Biochemist: The target is the mannitol/fructose-specific IIA component (Ntr-type) of a phosphotransferase system from Spirochaetota.

Target sequence: MNYRVNAVEAQVFFDNGSVVWELESETKYDAIHEVIYRSPIFRNLPGFDLDQFYQVVHHRESLQSTGFGHGVAVAHGRTPMVADSVVALGVSRQGIDYQAMDNRPVHLLFVVATHPDQQLNYLKVLSSLITLVRQESFRREIFACLCQEEIEEKLCHGMARILMKTGRRESFTL

Starting minibinder: DKEELLRFYFNTLRSSLEILPGNERLQRFVRLLMKAAREDPNPDLNIKRYFAFVHYSTKGGISDEELYRKVFSIKEN

This is the structural model for those sequences.
């Protein structure tokens, strides 16, 4: 019965210009900067200081790489400037020298802003993203897209499907 | 391959711990998930348990015992 609420929640994450396609940057910090500054979902947030958020993410990344493997990174920063988690995706077909632990380039760079008091919301976002992007077939679907809108649609649809399953009481079968 | 999926899973758990400062209850649970994954490195089972952990912990009102039971009663079919 909660599947409609989950679909609306997923659309909030990935509609409205959350995808930057294609990234021009070739290195980690330039790419993080590019996603933050080119993504309408960050630029249009009331009271959101892009420079301050970039510094938070840069500092966190400098402590330990957020390259998860399989061409995916989830750069993040905690900031009171958001009420809920905000997620942007940068897509780089050429690849970013991210110094990920598997020594492979990053092609899908997620950048997440989350409020320090909204830890559970971040867990929900992270678990959904990871469930989706761990699938090689999903990653290939993203790379086959022909425009930014198509990528946003596939992300929104994929996230909605995952969130609908979590709204059911009986099973977590993926 | 299984080894890469498991590594991806441990990175997920590390990221979860990082965002939970001050939440000792959930940090302990993420560490339980880490221990379970080291003892049984089945990537499909581990991700199901993680998703259940997130699902039940975000609903509120669940005891530690019930959360543990909901998550760790999950097994392969």
């Amino acid at each position: 019965m909660n599947y409609r609420v989950n679909a609306v929640e997923a659309q909030v994450f990935f509609d409205n210009g959350s995808v930057v396609w294609e990234l021009e940057s070739e290195t980690k910090y330039d790419a993080i900067h590019e996603v933050i500054y080119r993504s309408p979902i960050f630029r249009n947030l009331p009271g959101f200081d892009l420079d301050q958020f970039y510094q938070v993410v840069h500092h966190r990344e400098s402590l330990q790489s957020t390259g998860f493997g399989h061409g995916v990174a989830v750069a993040h920063g905690r900031t009171p400037m958001v009420a809920d988690s905000v997620v942007a995706l940068g897509v780089s077909r050429q690849g970013i020298d991210y110094q990920a632990m598997d020594n492979r380039p990053v092609h899908l760079l997620f950048v997440v802003a989350t409020h320090p008091d909204q830890q559970l919301n971040y867990l929900k976002v992270l678990s959904s993203l990871i469930t989706l992007v761990r699938q090689e077939s999903f990653r290939r679907e993203i790379f086959a897209c022909l425009c930014q809108e198509e990528i946003e649609e596939k992300l929104c649809h994929g996230m909605a499907r995952i969130l609908m399953k979590t709204g059911r009481r009986e099973s977590f079968t993926l | 391959d299984k080894e890469e999926l498991l590594r991806f899973y441990f990175n997920t758990l590390r990221s979860s711990l990082e965002i939970l400062p001050g939440n000792e209850r959930l940090q302990r649970f993420v560490r339980l998930l880490m221990k379970a994954a080291r003892e049984d490195p089945n990537p499909d089972l581990n991700i199901k348990r993680y998703f259940a952990f997130v699902h039940y912990s975000t609903k509120g009102g669940i005891s530690d015992e019930e959360l543990y039971r909901k998550v760790f009663s999950i097994k392969e079919n």

Structural biologist: All the structures and binding outcomes here are computer predictions, not measurements.

Biochemist: The first round makes Leu20Tyr and Pro21Glu in the binder. What happens?

Structural biologist: Predicted affinity decreases sharply. In the starting binder, Leu20 in helix 1 rests against the target's Gln119 and Leu123, while Pro21, in the following loop, hydrogen-bonds to Gln119 through its backbone. The variant has no reliable modelled placement, and this round alone cannot separate the two substitutions.

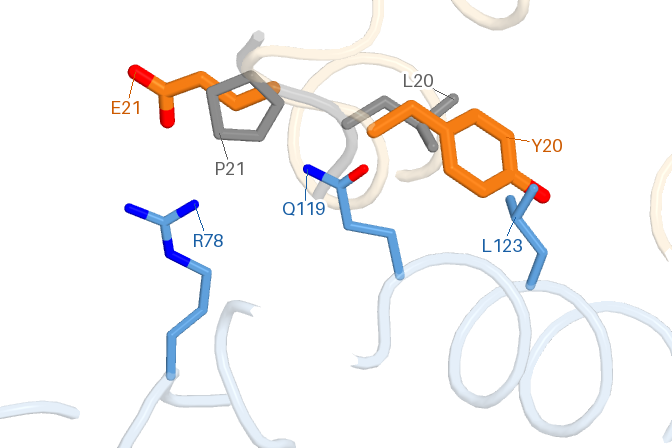
Leu20Tyr and Pro21Glu are overlaid on the earlier pose, with old side chains gray, new ones orange, and target Arg78, Gln119 and Leu123 blue. These views use one predicted model apiece and draw its polar contacts as dashes; a bond that most other predictions lack is treated as absent in the text.

Biochemist: What about Phe51Leu, in helix 3?

Structural biologist: It ranks lower than the start. The binder's Phe51 lies against target Ser127 and Phe172. A smaller side chain may cover that patch less well in this design, though the leucine's position is uncertain.

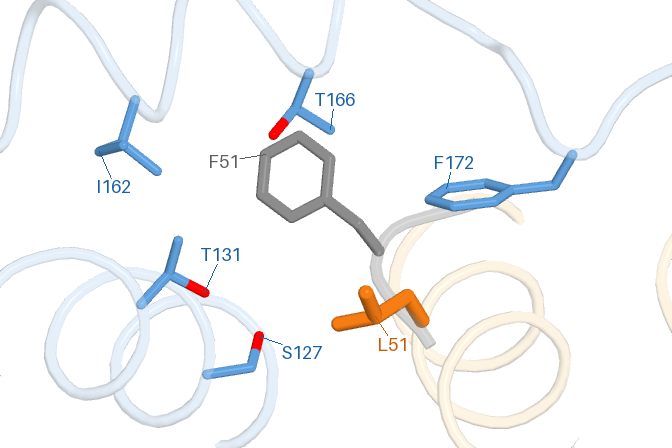
Phe51Leu is shown with target Ser127, Thr131, Ile162, Thr166 and Phe172.

Biochemist: And Lys48Asn with Thr58Val, in the same helix?

Structural biologist: That pair comes out far behind in the prediction. Binder Lys48 only grazes target Phe172, and Thr58 contacts target Leu120. The substitutions remove a charge and a hydroxyl, but without a dependable pose I cannot say which matters.

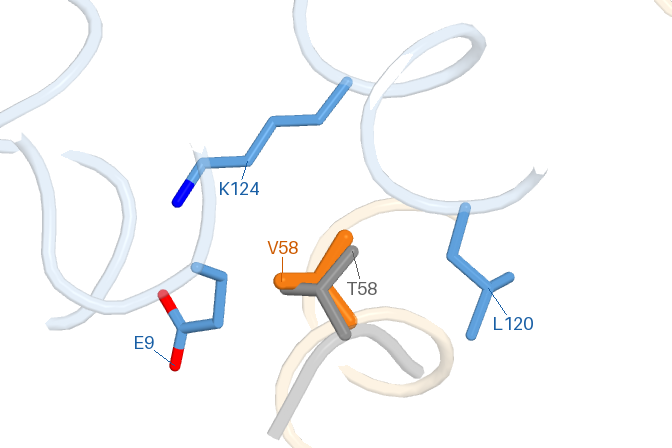
Thr58Val appears with target Glu9, Leu120 and Lys124.

Biochemist: How do Arg14His and Phe51Tyr fare together?

Structural biologist: They are computed to be strongly unfavorable. Arg14, in binder helix 1, touches and hydrogen-bonds to target Gln64, which a shorter histidine might not reach. Tyrosine adds a hydroxyl to the ring that meets target Ser127 and Phe172. Either could be costly, and the model leaves the new contacts unresolved.

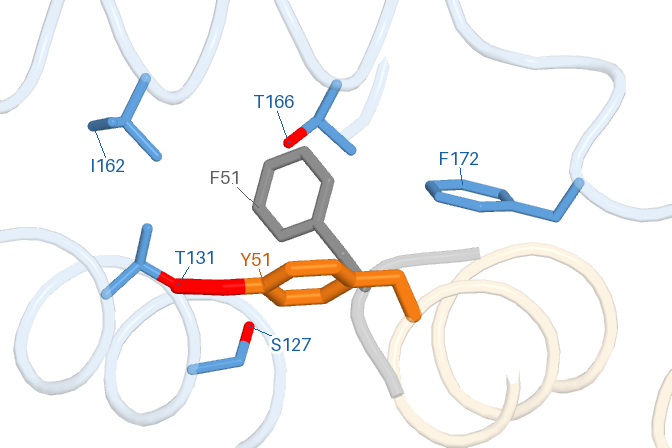
Phe51Tyr is drawn with target Ser127, Ile162, Thr166 and Phe172.

Biochemist: What do Asn11Tyr and Leu20Phe do?

Structural biologist: They are predicted to diminish binding greatly. Asn11, in binder helix 1, sits against target Phe68 and hydrogen-bonds to its backbone. Such a bond depends on precise reach, which tyrosine probably cannot match. Phenylalanine may also crowd Leu20's place beside target Leu123, but there is no trustworthy pose to check either idea.

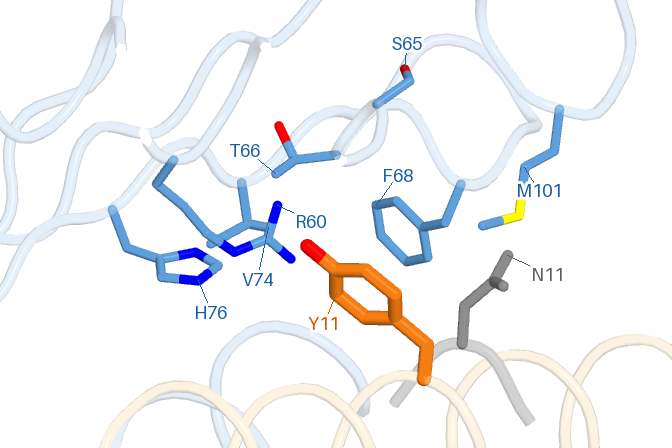
Asn11Tyr is shown among target Arg60, Thr66, Phe68 and His76.

Biochemist: Next is Glu18Arg alone, in helix 1.

Structural biologist: It ranks far lower. Binder Glu18 forms a salt bridge with target Arg60 and a hydrogen bond with target His76. The variant cannot be placed reliably, but reversing the charge plausibly turns attraction to Arg60 into repulsion.

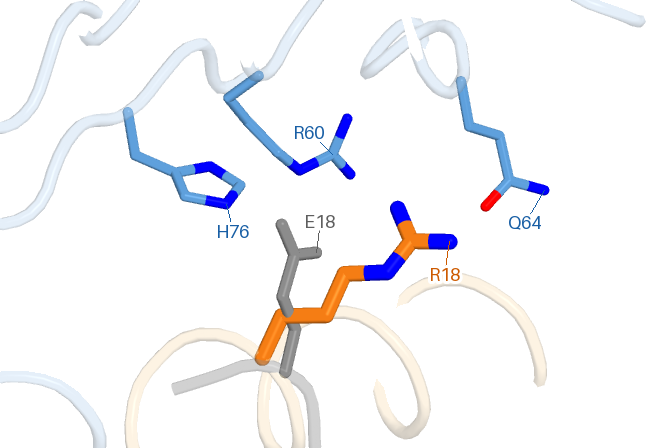
Glu18Arg is overlaid on the earlier pose beside target Arg60, Gln64 and His76.

Biochemist: And Phe8His, earlier in that helix?

Structural biologist: Predicted affinity decreases steeply. Binder Phe8 nestles against target Phe68, Gly69, His70 and Ile130, spanning a loop and a helix. Histidine is smaller and more polar, so I infer that this patch prefers a hydrophobic ring, although the new arrangement is uncertain.

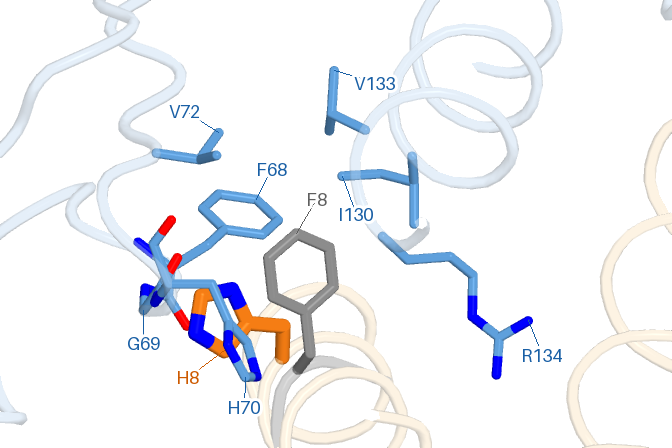
Phe8His is laid onto the earlier pose with target Phe68, Gly69, His70 and Ile130.

Biochemist: What comes of Asn23His with Tyr56Ile?

Structural biologist: The pair comes out behind in the prediction, leaving the start as the best design so far. The binder's loop residue Asn23 just brushes target Gln119, as Tyr56 in helix 3 does target Phe172. These marginal contacts do not explain the result, and the variant has no settled pose.

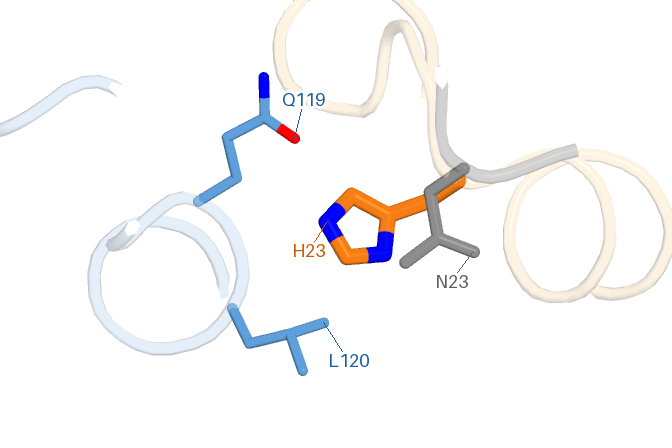
Asn23His appears with target Gln119 and Leu120.

Biochemist: What does Pro21Glu do by itself?

Structural biologist: It is predicted to boost binding greatly, and it is carried forward. Binder Glu21 keeps the backbone hydrogen bond to target Gln119 and adds a salt bridge to target Arg78. The backbones of binder Glu18 and Ile19 also bond to Arg78. Target Leu126 now meets Ile19 in place of binder Thr12, while binder His55 leaves target Phe172.

Pairing the charges, perhaps helped by releasing proline's backbone constraint, seems to seat the end of helix 1. This also points to Leu20Tyr as the liability in the first round.

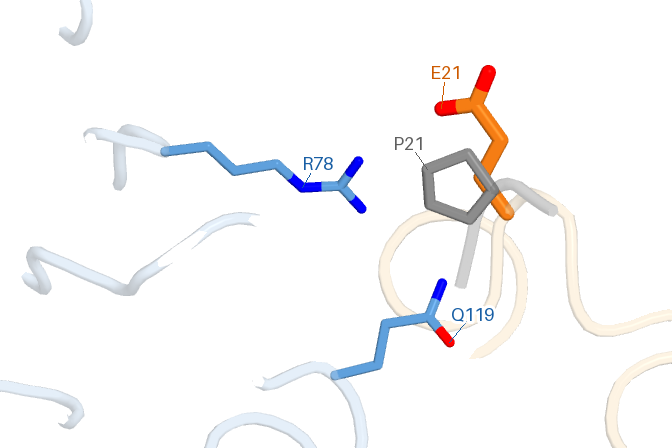
Pro21Glu is shown with target Arg78 and Gln119.

Biochemist: On that design, what about Glu4Ala in helix 1?

Structural biologist: The ranking is essentially unchanged, and Glu4 stays. It leans on target His70 and forms a salt bridge with target Arg104, whereas alanine hardly reaches His70. That salt bridge apparently adds little, perhaps because water competes for the charges.

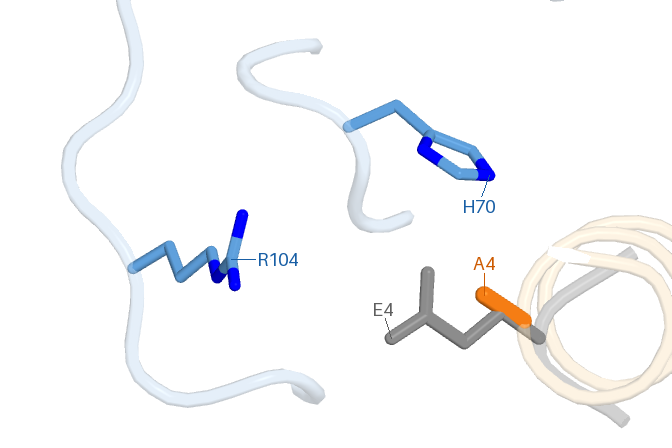
Glu4Ala is drawn beside target His70 and Arg104.

Biochemist: How does Leu20Asn compare?

Structural biologist: It is computed to be highly unfavorable. Binder Leu20 makes a hydrophobic contact with target Leu123, for which a polar amide is probably a poor replacement. No convincing pose emerges, but together with the aromatic variants, this suggests a preference for a medium-sized aliphatic side chain.

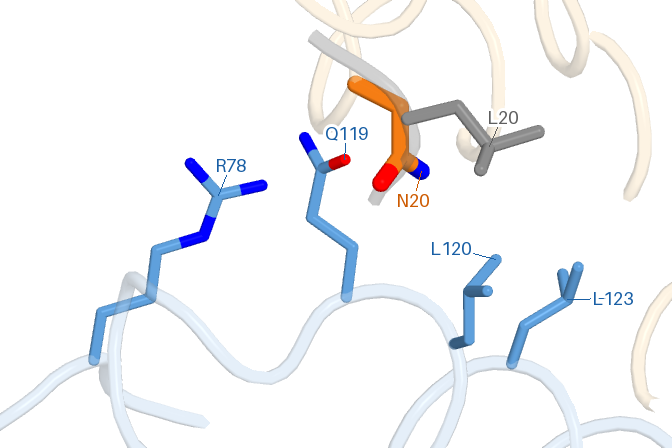
Leu20Asn is superimposed on the earlier pose with target Arg78, Gln119, Leu120 and Leu123.

Biochemist: And Glu18Gln combined with Tyr50Gln?

Structural biologist: They rank far below the best design so far. Binder Gln18 only skims target Arg60 and Gln64, losing the Arg60 salt bridge and the hydrogen bonds to target His76 and Arg78. In binder helix 3, Gln50 keeps tyrosine's contact with target Ser127 and adds a hydrogen bond to it. Binder Ile19 and Val54 also lose contact with target Leu126 and Ser127, respectively. Given Glu18Arg, I suspect the missing negative charge, but this round does not isolate it.

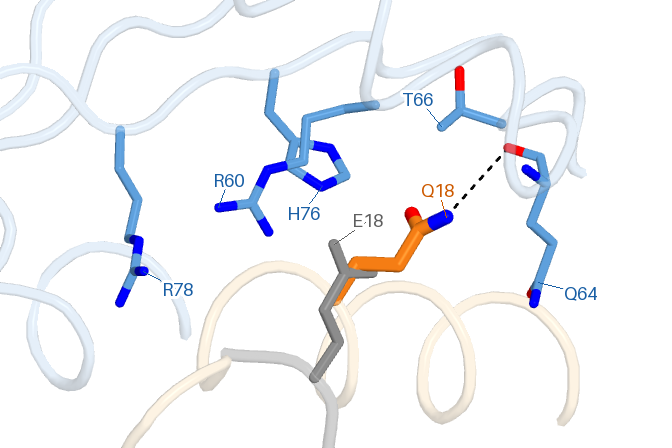
Glu18Gln appears among target Arg60, Gln64, His76 and Arg78.

Biochemist: What happens with Ile19Leu, in helix 1?

Structural biologist: Predicted affinity decreases by a wide margin. Binder Ile19 fits against target Gln119, Tyr122, Leu123 and Leu126. Leucine preserves the backbone bonds to target Arg78 and Gln119, but packs only against Tyr122. Elsewhere, binder Phe51 gains target Thr131, and binder Glu4 loses its salt bridge. Since leucine and isoleucine are isomers, the position of the branch seems to matter here.

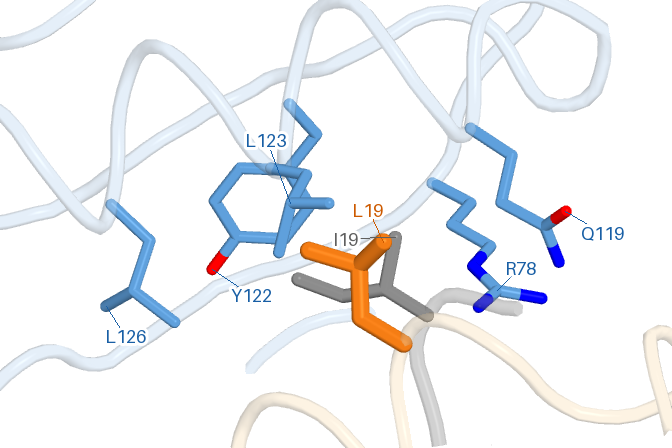
Ile19Leu is shown with target Arg78, Gln119, Tyr122, Leu123 and Leu126.

Biochemist: What about Phe51Leu on the best design so far?

Structural biologist: It comes out ahead in the prediction and is kept. Here binder Phe51 touches target Ser127, Ile162 and Thr166, while Leu51 meets target Phe172 instead. Those contacts do not readily explain the gain. The same substitution ranks lower without Glu21, so its effect depends on context, possibly on how the binder is seated.

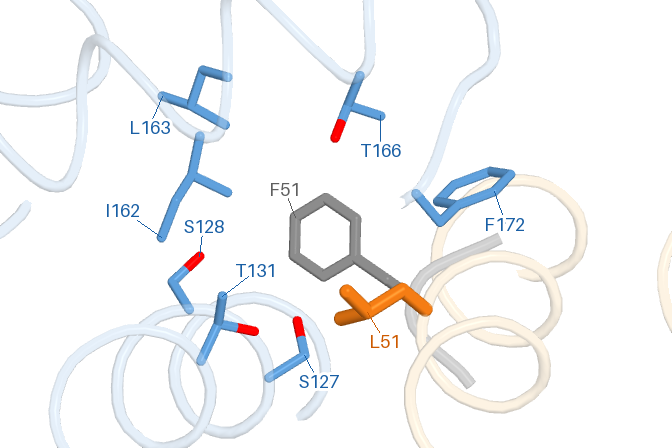
Phe51Leu is pictured among target Ser127, Ile162, Thr166 and Phe172.

Biochemist: And Asp44Glu, in helix 3?

Structural biologist: It comes out about level in the prediction and is not retained. Binder Asp44 has no persistent target contact in this design, while the longer glutamate reaches target Arg134 to form a salt bridge. The cost of ordering and desolvating these side chains may cancel the attraction.

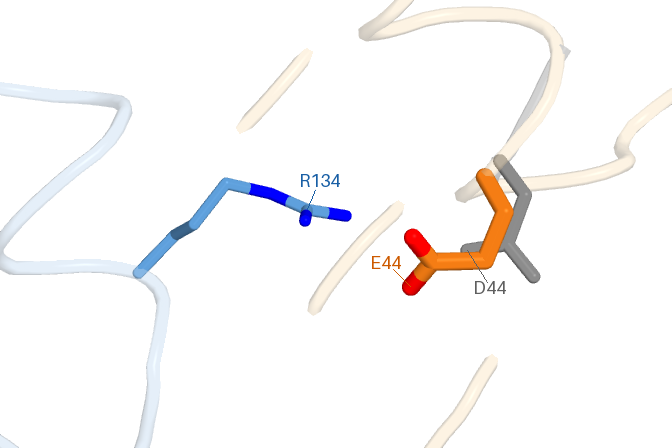
Asp44Glu is drawn with target Arg134.

Biochemist: How does Ile19Asn fare?

Structural biologist: It is predicted to diminish binding. Binder Asn19 keeps the backbone bond to target Gln119 and the contact with Tyr122, but gives up isoleucine's packing against Gln119, Leu123 and Leu126. Contacts shift along helix 1 too, with binder Thr12 leaving target Ile130. As with leucine, the likely cost is a poorer fit to this largely hydrophobic surface.

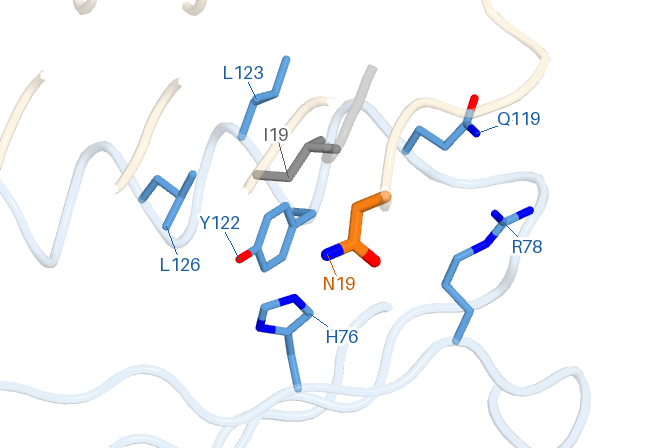
Ile19Asn appears with target Gln119, Tyr122, Leu123 and Leu126.

Biochemist: What do Leu5Asp and Ile47Met do together?

Structural biologist: Predicted affinity increases, and both are carried forward. In binder helix 1, Leu5 scarcely meets target His70 and Arg134, whereas Asp5 hydrogen-bonds to His70. In helix 3, Met47 keeps isoleucine's contact with Arg134 and also reaches target Ile130. Binder Glu4 gains a hydrogen bond to the His70 backbone, though it nears the like charge of target Asp102. A polar partner for the loop and a longer nonpolar side chain could each help, but their effects cannot be separated.

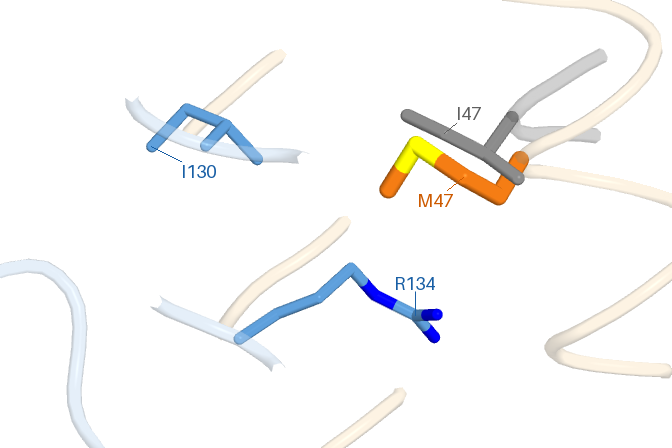
Ile47Met is shown beside target Ile130 and Arg134.

Biochemist: Which design ranks highest overall?

Structural biologist: The one carrying Leu5Asp, Pro21Glu, Ile47Met and Phe51Leu, which comes out far ahead of the start in the prediction and has a confidently modelled interface.

Its sequence is: DKEEDLRFYFNTLRSSLEILEGNERLQRFVRLLMKAAREDPNPDLNMKRYLAFVHYSTKGGISDEELYRKVFSIKEN

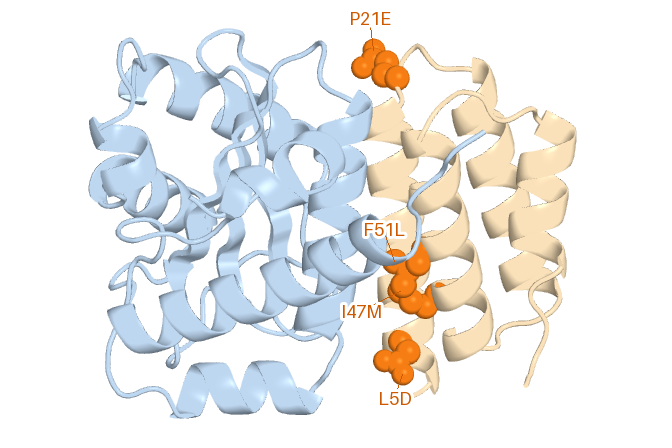
The whole final complex shows the target in pale blue and the binder in pale orange, with side chains that differ from the start as orange spheres.

Biochemist: So what does this target want from a binder?

Structural biologist: The predictions favor closely fitted hydrophobic side chains on binder helix 1: Phe8 between the target's Phe68 loop and Ile130, Ile19 against target Tyr122, Leu123 and Leu126, and Leu20 on Leu123. They also favor acidic residues at binder positions 18 and 21, facing target Arg60 and Arg78. Binder Asn11 supplies a hydrogen bond to the Phe68 backbone, though its contribution is not isolated.

On binder helix 3, Tyr50, Val54 and Thr58 cover the target helix from Leu120 to Ser127, and leucine is favored at position 51 once Glu21 is present. Binder Met47 and Asp5 are favored as a pair, reaching target Ile130 and His70, respectively.

The predictions argue against polar replacements at binder positions 8, 19 and 20, altered branching at 19, a positive charge at 18, and probably aromatic bulk at 20. Salt bridges from positions 4 and 44 make little computed difference, so charge pairing appears most useful around the end of helix 1.